# Side-chain swaps in a minibinder against a helix-turn-helix protein

The starting design was a helical minibinder of 86 residues, modelled with its second helix lying against a DNA binding HTH domain-containing protein from Alphaproteobacteria.

Target: MLNEGLGAVVEKYLRRFYDEAAEAAEQANVYDFVIEEVERRLISVTLDVAKGNRLKTAKILGLNRNTLLKKMRRLDLDDKWIEKRAVERKPLLRERKRK

Starting design: SKEEAKKEIKKLANQAIERVEKVVEEYFKEADEEEKPEIELEYILARMTIIAFAKKGIKTGDVEKTKKQLDKAADKAIEEIKEIKQ

Predicted starting complex, target first:
């Protein structure tokens, strides 16, 4: 299944999203959502290969260092939309404090 | 009220995502390297779908319809993840 090319995988999952959630598509910010998921993986894997070295990471990715740092600050949380709403409530953090 | 509906929908969306996350964590532990990317992609699709329906529901204020949509999205994701392990 995932031995398809990257583009085919993205298309397959987007078609499923549109099939299942067409009526909510205008609220989904599809472009940003998809691009941010890809960037998060691209940067994190490359950062791991570079053993945390941001300058080397930027070089491998073909980005200048300031661009990389800006993207990393924007992408440092896995679920910014939900965590932003969860921070407003803090349900998971409160449960963790209770043990 | 509109504020009560918004608050409830945010709660329902977080609960739906947590239901999927628990299954992802459970199945990811025993997944082989070929299965892990598939499980993660199902999780990403589920989050996208749940967040989209939650945002729509907050705009419309229709809590009951939104709850059904969120539950259906979570159930579908869980079903797909379990099928990956089979």
């Amino acid at each position: 299944m995932l031995n398809e090319g990257l583009g085919a995988v993205v298309e397959k999952y987007l078609r499923r999203f549109y099939d299942e959630a067409a009526e909510a598509a205008e609220q989904a910010n599809v472009y940003d959502f998809v691009i941010e998921e890809v960037e998060r993986r691209l940067i994190s894997v490359t950062l791991d290969v570079a053993k945390g070295n941001r300058l080397k990471t930027a070089k491998i990715l073909g980005l200048n260092r300031n661009t990389l740092l800006k993207k990393m600050r924007r992408l440092d949380l896995d679920d910014k939309w939900i965590e932003k709403r969860a921070v407003e409530r803090k349900p998971l953090l409160r449960e963790r404090k209770r043990k | 009220s509109k504020e009560e509906a918004k608050k409830e929908i945010k709660k329902l969306a977080n609960q739906a995502i947590e239901r999927v996350e628990k299954v992802v964590e459970e199945y990811f532990k025993e997944a082989d390297e070929e299965e892990k990317p598939e499980i993660e992609l199902e999780y990403i699709l589920a989050r996208m779908t749940i967040i989209a329906f939650a945002k729509k529901g907050i705009k419309t204020g229709d809590v009951e319809k939104t709850k059904k949509q969120l539950d259906k999205a979570a159930d579908k994701a869980i079903e797909e993840i379990k099928e990956i392990k089979q």

On helix 2, binder L41, I44, L45, M48 and A52 covered a nonpolar patch built around target Y13, F17 and F33. Binder E40, E42 and R47 formed salt bridges at its rim. Farther along, binder F53, K55 and K56 lay against the target stretch from E20 to Q27, while K65 and Q69 reached target E23 from helix 3. All structures and binding effects here came from computation, not measurement.

## Along helix 2 and its charged rim

In trial 1, carrying E40F + Q69D, the modelled complex appeared less stable than the starting one. Binder F40 still touched target R41 but gave up the salt bridge. On helix 3, D69 placed a negative charge near target E23, where glutamine had made a hydrogen bond. The pose shifted, and either lost polar pairing could have been responsible.

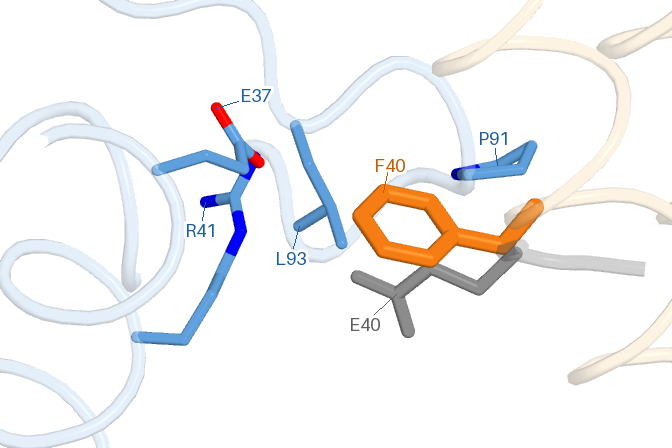
E40F near target E37, R41, P91 and L93, with the old side chain gray, the new one orange and target residues blue. The close-ups each come from a single predicted structure, whose polar contacts are dashed; a bond that most other predictions lack is treated as absent in the text.

With K55S + K76E in trial 2, the complex was predicted to form far less readily. Binder K55 had rested against target Q27 and W81, and K76 on helix 3 had grazed target E20. The variant could not be placed reliably, so lost reach at 55 and repulsion at 76 remained guesses.

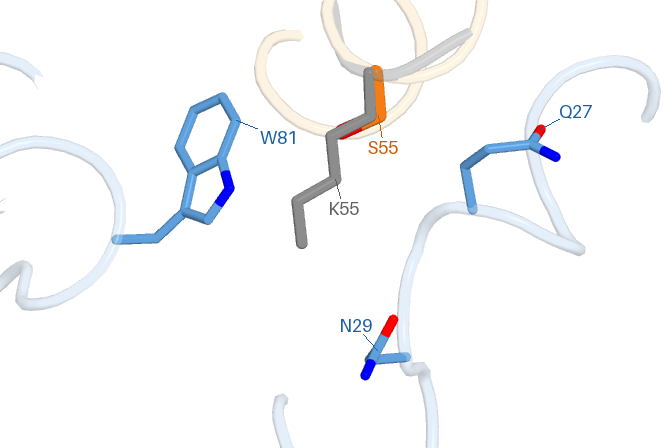
K55S laid onto the earlier pose, beside target Q27, N29 and W81.

Trial 3 predicted that the K7V + E38N variant may well bind as tightly as the working design, which was still the starting sequence. Position 7 on helix 1 made no lasting contact in either form. Binder residue 38 traded packing against target M1 for a hydrogen bond to its backbone. Neither swap was kept.

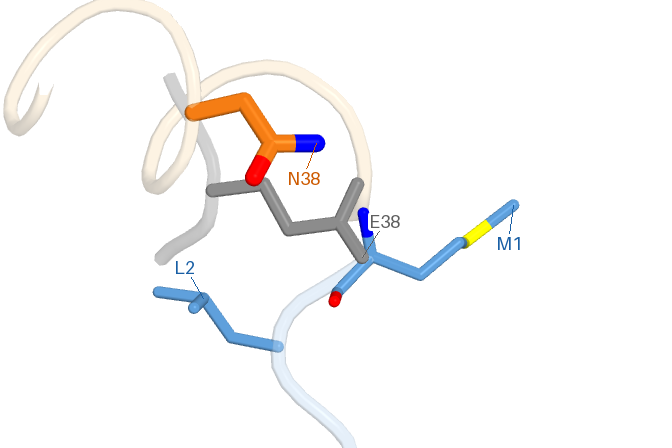
E38N beside target M1 and L2.

In trial 4, E40K + F53K appeared to impair predicted binding severely. No dependable pose emerged. Lysine at 40 reversed the charge that had paired with target R41, and lysine at 53 removed a ring that had covered target E20, A21, E23 and A24. Any attraction to those glutamates seemed insufficient to rescue the pair.

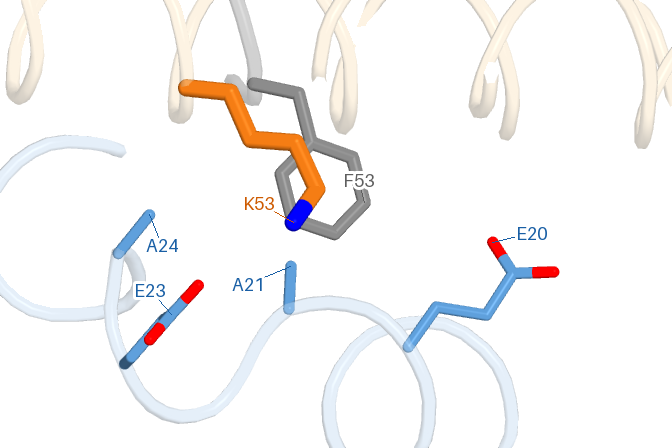
F53K beside target E20, A21, E23 and A24.

Carrying E42W + F53Y in trial 5, the modelled complex looked less stable than that of the working design. Binder W42 merely leaned on target R16, where glutamate had formed a salt bridge and also hydrogen-bonded to target Y13. Binder Y53 kept most of the ring's packing and bonded to the backbone of target E20. The pose moved, and the losses at 42 plausibly outweighed that new bond.

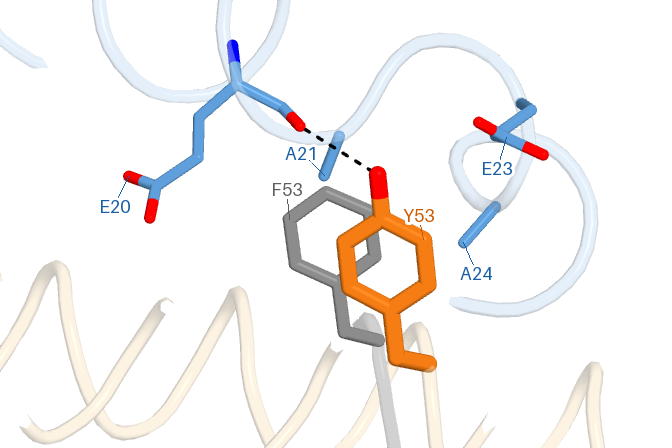
F53Y against target E20, A21, E23 and A24.

After K11E + A52E in trial 6, the complex was expected to form much less readily. Binder K11 on helix 1 had no regular partner, whereas A52 had nestled among target F17, A24 and A28. A larger, charged side chain probably fitted that nonpolar space poorly, though the variant's pose was too uncertain to confirm it.

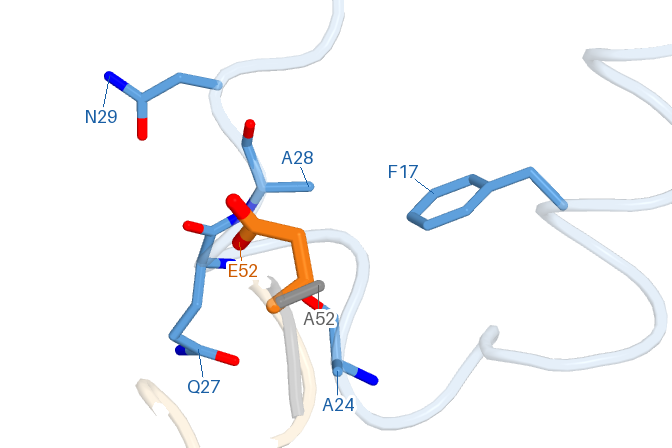
A52E laid onto the earlier pose, among target F17, A24 and A28.

The K56D + K76H variant of trial 7 was predicted to bind less tightly than the working design. Binder D56 still touched target A24 and Q27, but lost lysine's hydrogen bond to the backbone of target E23 and brought a like charge near that residue. New contacts with target E20, a hydrogen bond from binder H76 and packing from T49, apparently did not compensate.

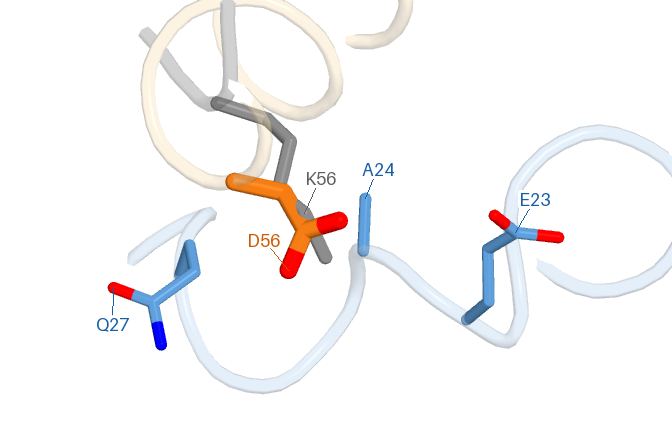
K56D beside target E23, A24 and Q27.

## The aromatic patch and the neighbouring acidic stretch

In trial 8, L41V + M48S appeared to weaken computed binding. Binder L41 had covered target Y13, while the shorter valine only brushed target R16. Binder S48 stayed against target F17 and F33 and hydrogen-bonded to Y13, but no longer reached V30. The pose shifted, and binder E42 lost its own bond to target Y13. The smaller side chains likely left the patch underfilled.

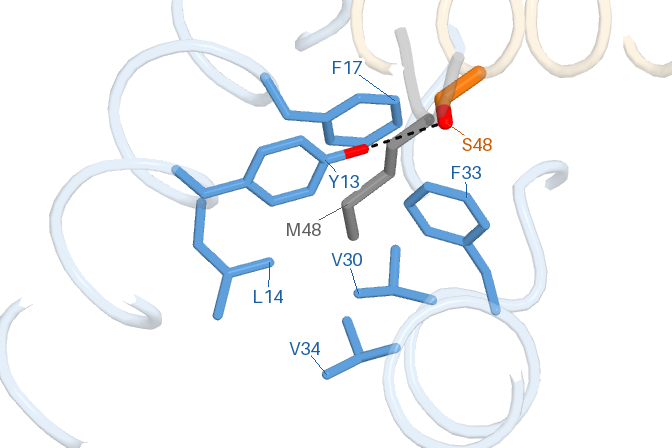
M48S among target Y13, F17, V30 and F33.

Carrying K55R + K56L in trial 9, the modelled complex appeared more stable. Binder R55 gave up lysine's contact with target W81 but hydrogen-bonded to the backbone of target Q27 and A28, a role suited to arginine's several donors. Binder L56 lost the backbone bond to target E23 and laid a nonpolar surface across E23, A24 and Q27. Either swap could have supplied the gain, and both entered the working design.

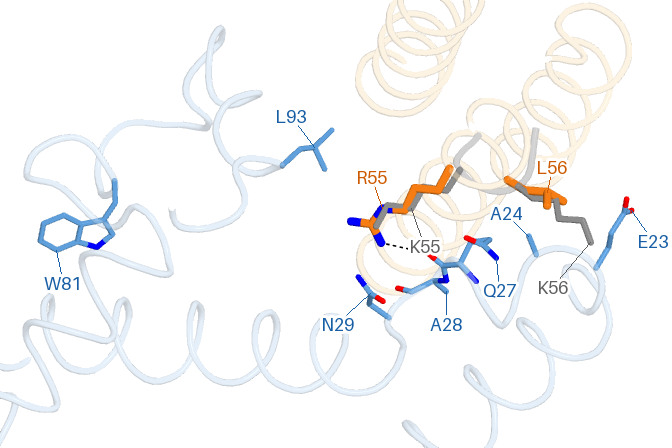
K55R + K56L beside target E23, A24, Q27, A28 and W81.

With I17E + T49K in trial 10, the complex was predicted to form more readily. Binder K49 kept threonine's contact with target F17, reached A21 and formed a salt bridge with E20. Lysine's long carbon chain and charged tip seemed suited to this border between nonpolar and acidic surfaces. On helix 1, E17 newly touched target L92, so the credit could not be assigned. Both swaps were carried forward.

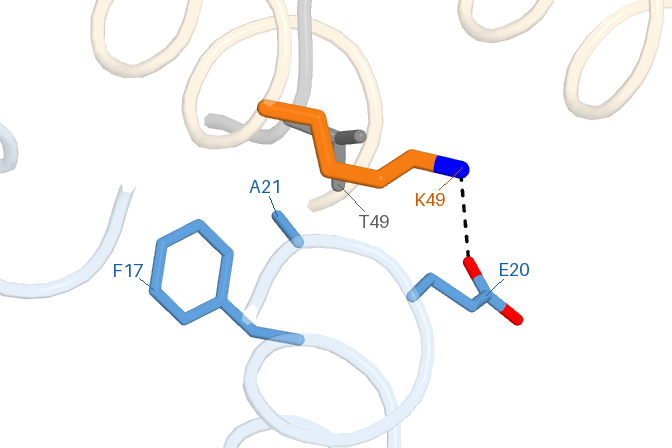
T49K beside target F17, E20 and A21.

Trial 11 predicted that the F53G + L56K variant may well bind less tightly than the new working design. Glycine removed the ring covering target A21 and A24, and generally favors helices less. Binder K56 regained its backbone bond and formed a salt bridge with target E23, but binder K65 lost its bridge to the same residue. The missing ring was a plausible cause, though not an isolated one.

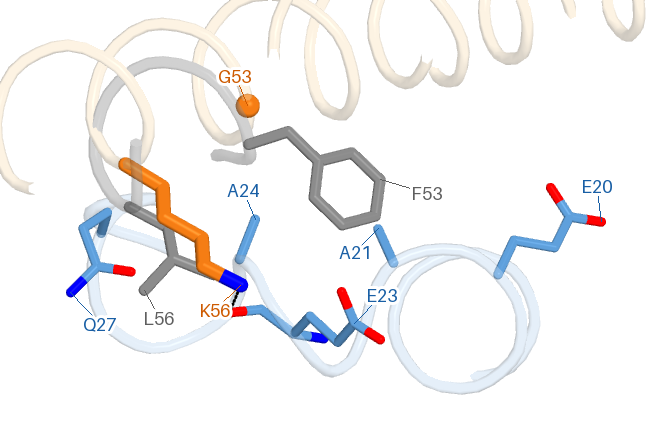
F53G + L56K beside target A21, E23, A24 and Q27.

## The target's tail and the middle of helix 2

In trial 12, K10Y + Q69R appeared to leave predicted binding unchanged. On helix 1, Y10 extended lysine's contact with target L93 to R94 and E95. Binder R69 replaced a hydrogen bond to target E23 with a salt bridge, while K65 again lost its own, perhaps an even trade. The working design stayed as it was.

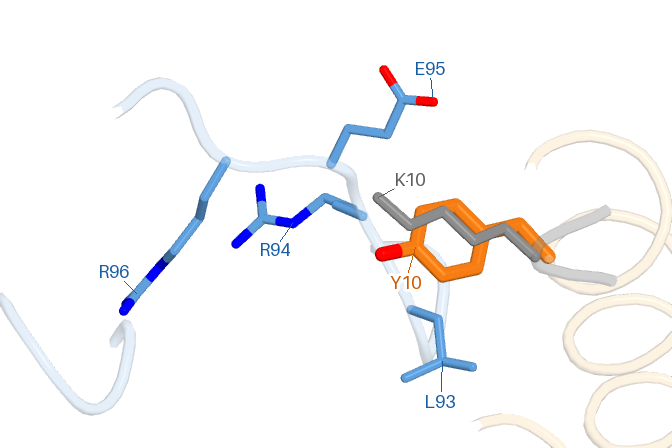
K10Y beside target L93, R94 and E95.

Carrying F28M + M48K in trial 13, the modelled complex looked less stable. Position 28 on helix 1 had no consistent partner before or after. Binder M48 had touched target F17, V30 and F33, but lysine retained only F33, and binder I44 lost contact with that ring. Placing a charge in this nonpolar patch was probably costly.

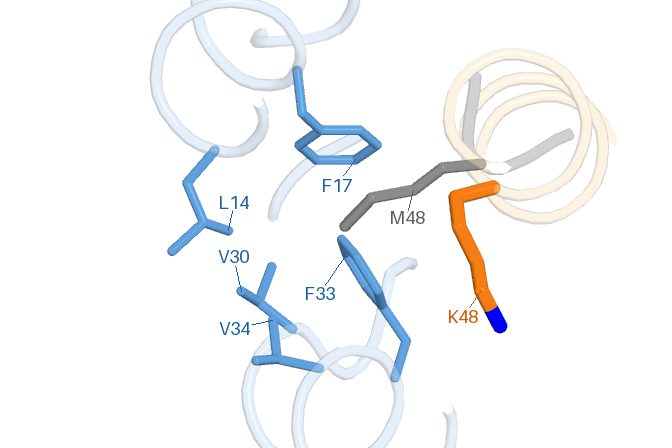
M48K among target F17, V30 and F33.

After I44M + M48L in trial 14, the complex was expected to form more readily. Binder M44 kept isoleucine's contacts with target F33 and E37. Binder L48 held target F17 and F33 without reaching V30, and binder R47 now also touched target F33. The two nonpolar side chains may have fitted around the rings better, although the contacts alone did not show why. Both joined the working design.

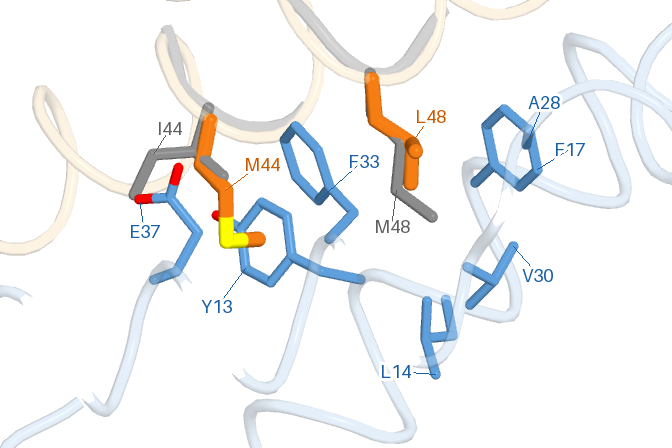
I44M + M48L against target F17, V30, F33 and E37.

The E21K + L56H variant of trial 15 was predicted to bind about as tightly as the working design. On helix 1, K21 only skimmed target E88 and R89. Binder H56 preserved leucine's packing against target E23, A24 and Q27 and added a backbone hydrogen bond to E23, suggesting some tolerance at this position. The pair was not kept.

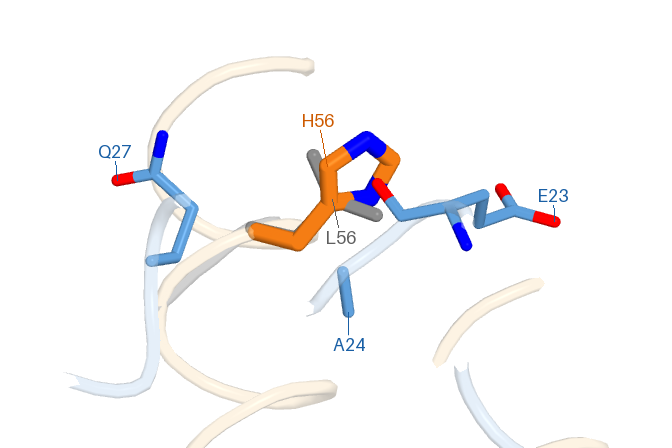
L56H beside target E23, A24 and Q27.

In trial 16, K10R + E21D appeared to have no effect on computed binding. Both helix 1 swaps conserved charge, and in this comparison neither position held a persistent target contact before or after. Neither was carried forward.

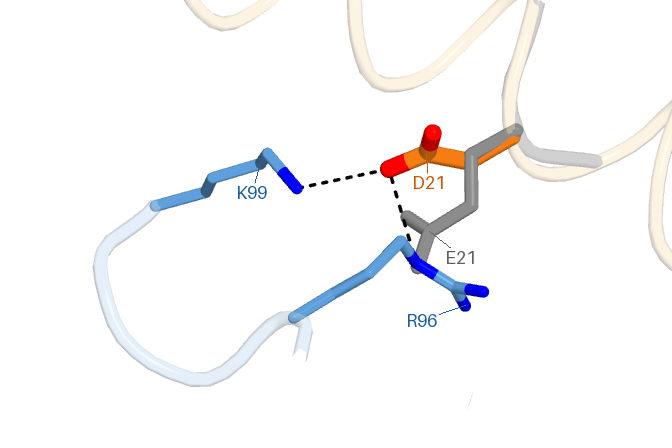
E21D near target R96 and K99, with the old binder laid onto the new pose.

Carrying P37I + L48Y in trial 17, the modelled complex appeared less stable. Binder I37 lost proline's contact with target M1. Binder Y48 still met target F17 and F33 and bonded to the backbone of F33, but binder M44 and R47 both lost that residue, and L41 lost target V9. The bulkier ring may have crowded out its neighbours.

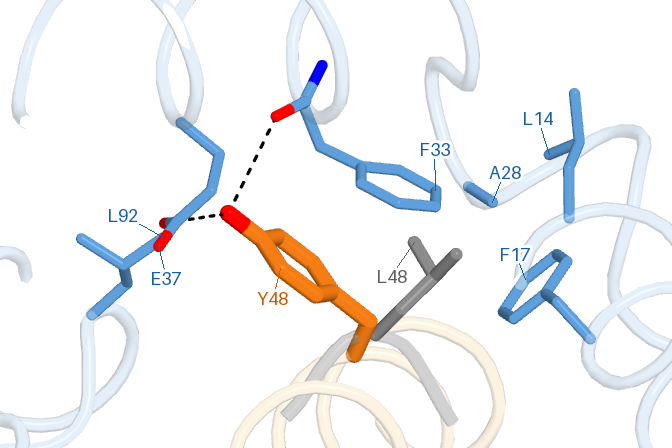
L48Y among target L14, F17, F33 and E37.

## The whole interface

The best design was the one from trial 14, carrying I17E + I44M + M48L + T49K + K55R + K56L. It was predicted to bind far better than the start, with a confidently modelled interface.

Final design: SKEEAKKEIKKLANQAEERVEKVVEEYFKEADEEEKPEIELEYMLARLKIIAFARLGIKTGDVEKTKKQLDKAADKAIEEIKEIKQ

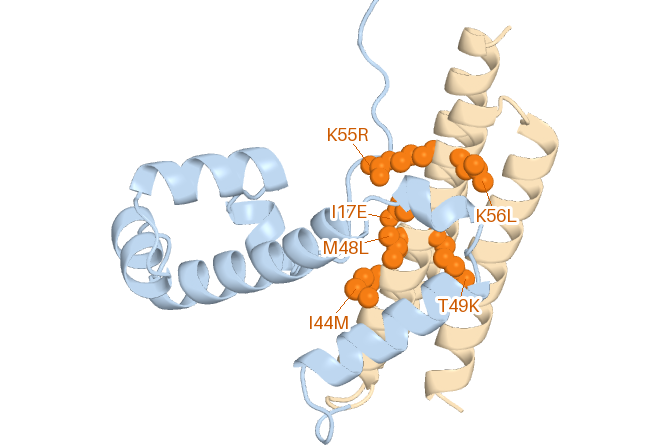
The final complex, with the target pale blue, the binder pale orange and side chains that differ from the start as orange spheres.

Because swaps came in pairs, preferences at single positions remained inferences. The predictions favored a nonpolar face on helix 2, with binder L41, M44, L45, L48 and A52 covering target Y13, F17 and F33. Position 48 suited a medium aliphatic side chain, 52 a small one, and 53 a ring over target A21 and A24. Beside these, they favored binder R55 bonding to the target backbone, with leucine or histidine packing at 56.

At the rim, the favored design matched charges: binder E40 with target R41, binder E42 with target R16, binder R47 with target E37, and binder K49 with target E20, while binder K65 and Q69 engaged target E23. The predictions argued against breaking these pairings, placing acids near target E23, putting charge at binder 48 or 52, shrinking the nonpolar face or crowding position 48. An extra hydrogen bond or tail contact did not reliably improve predicted binding.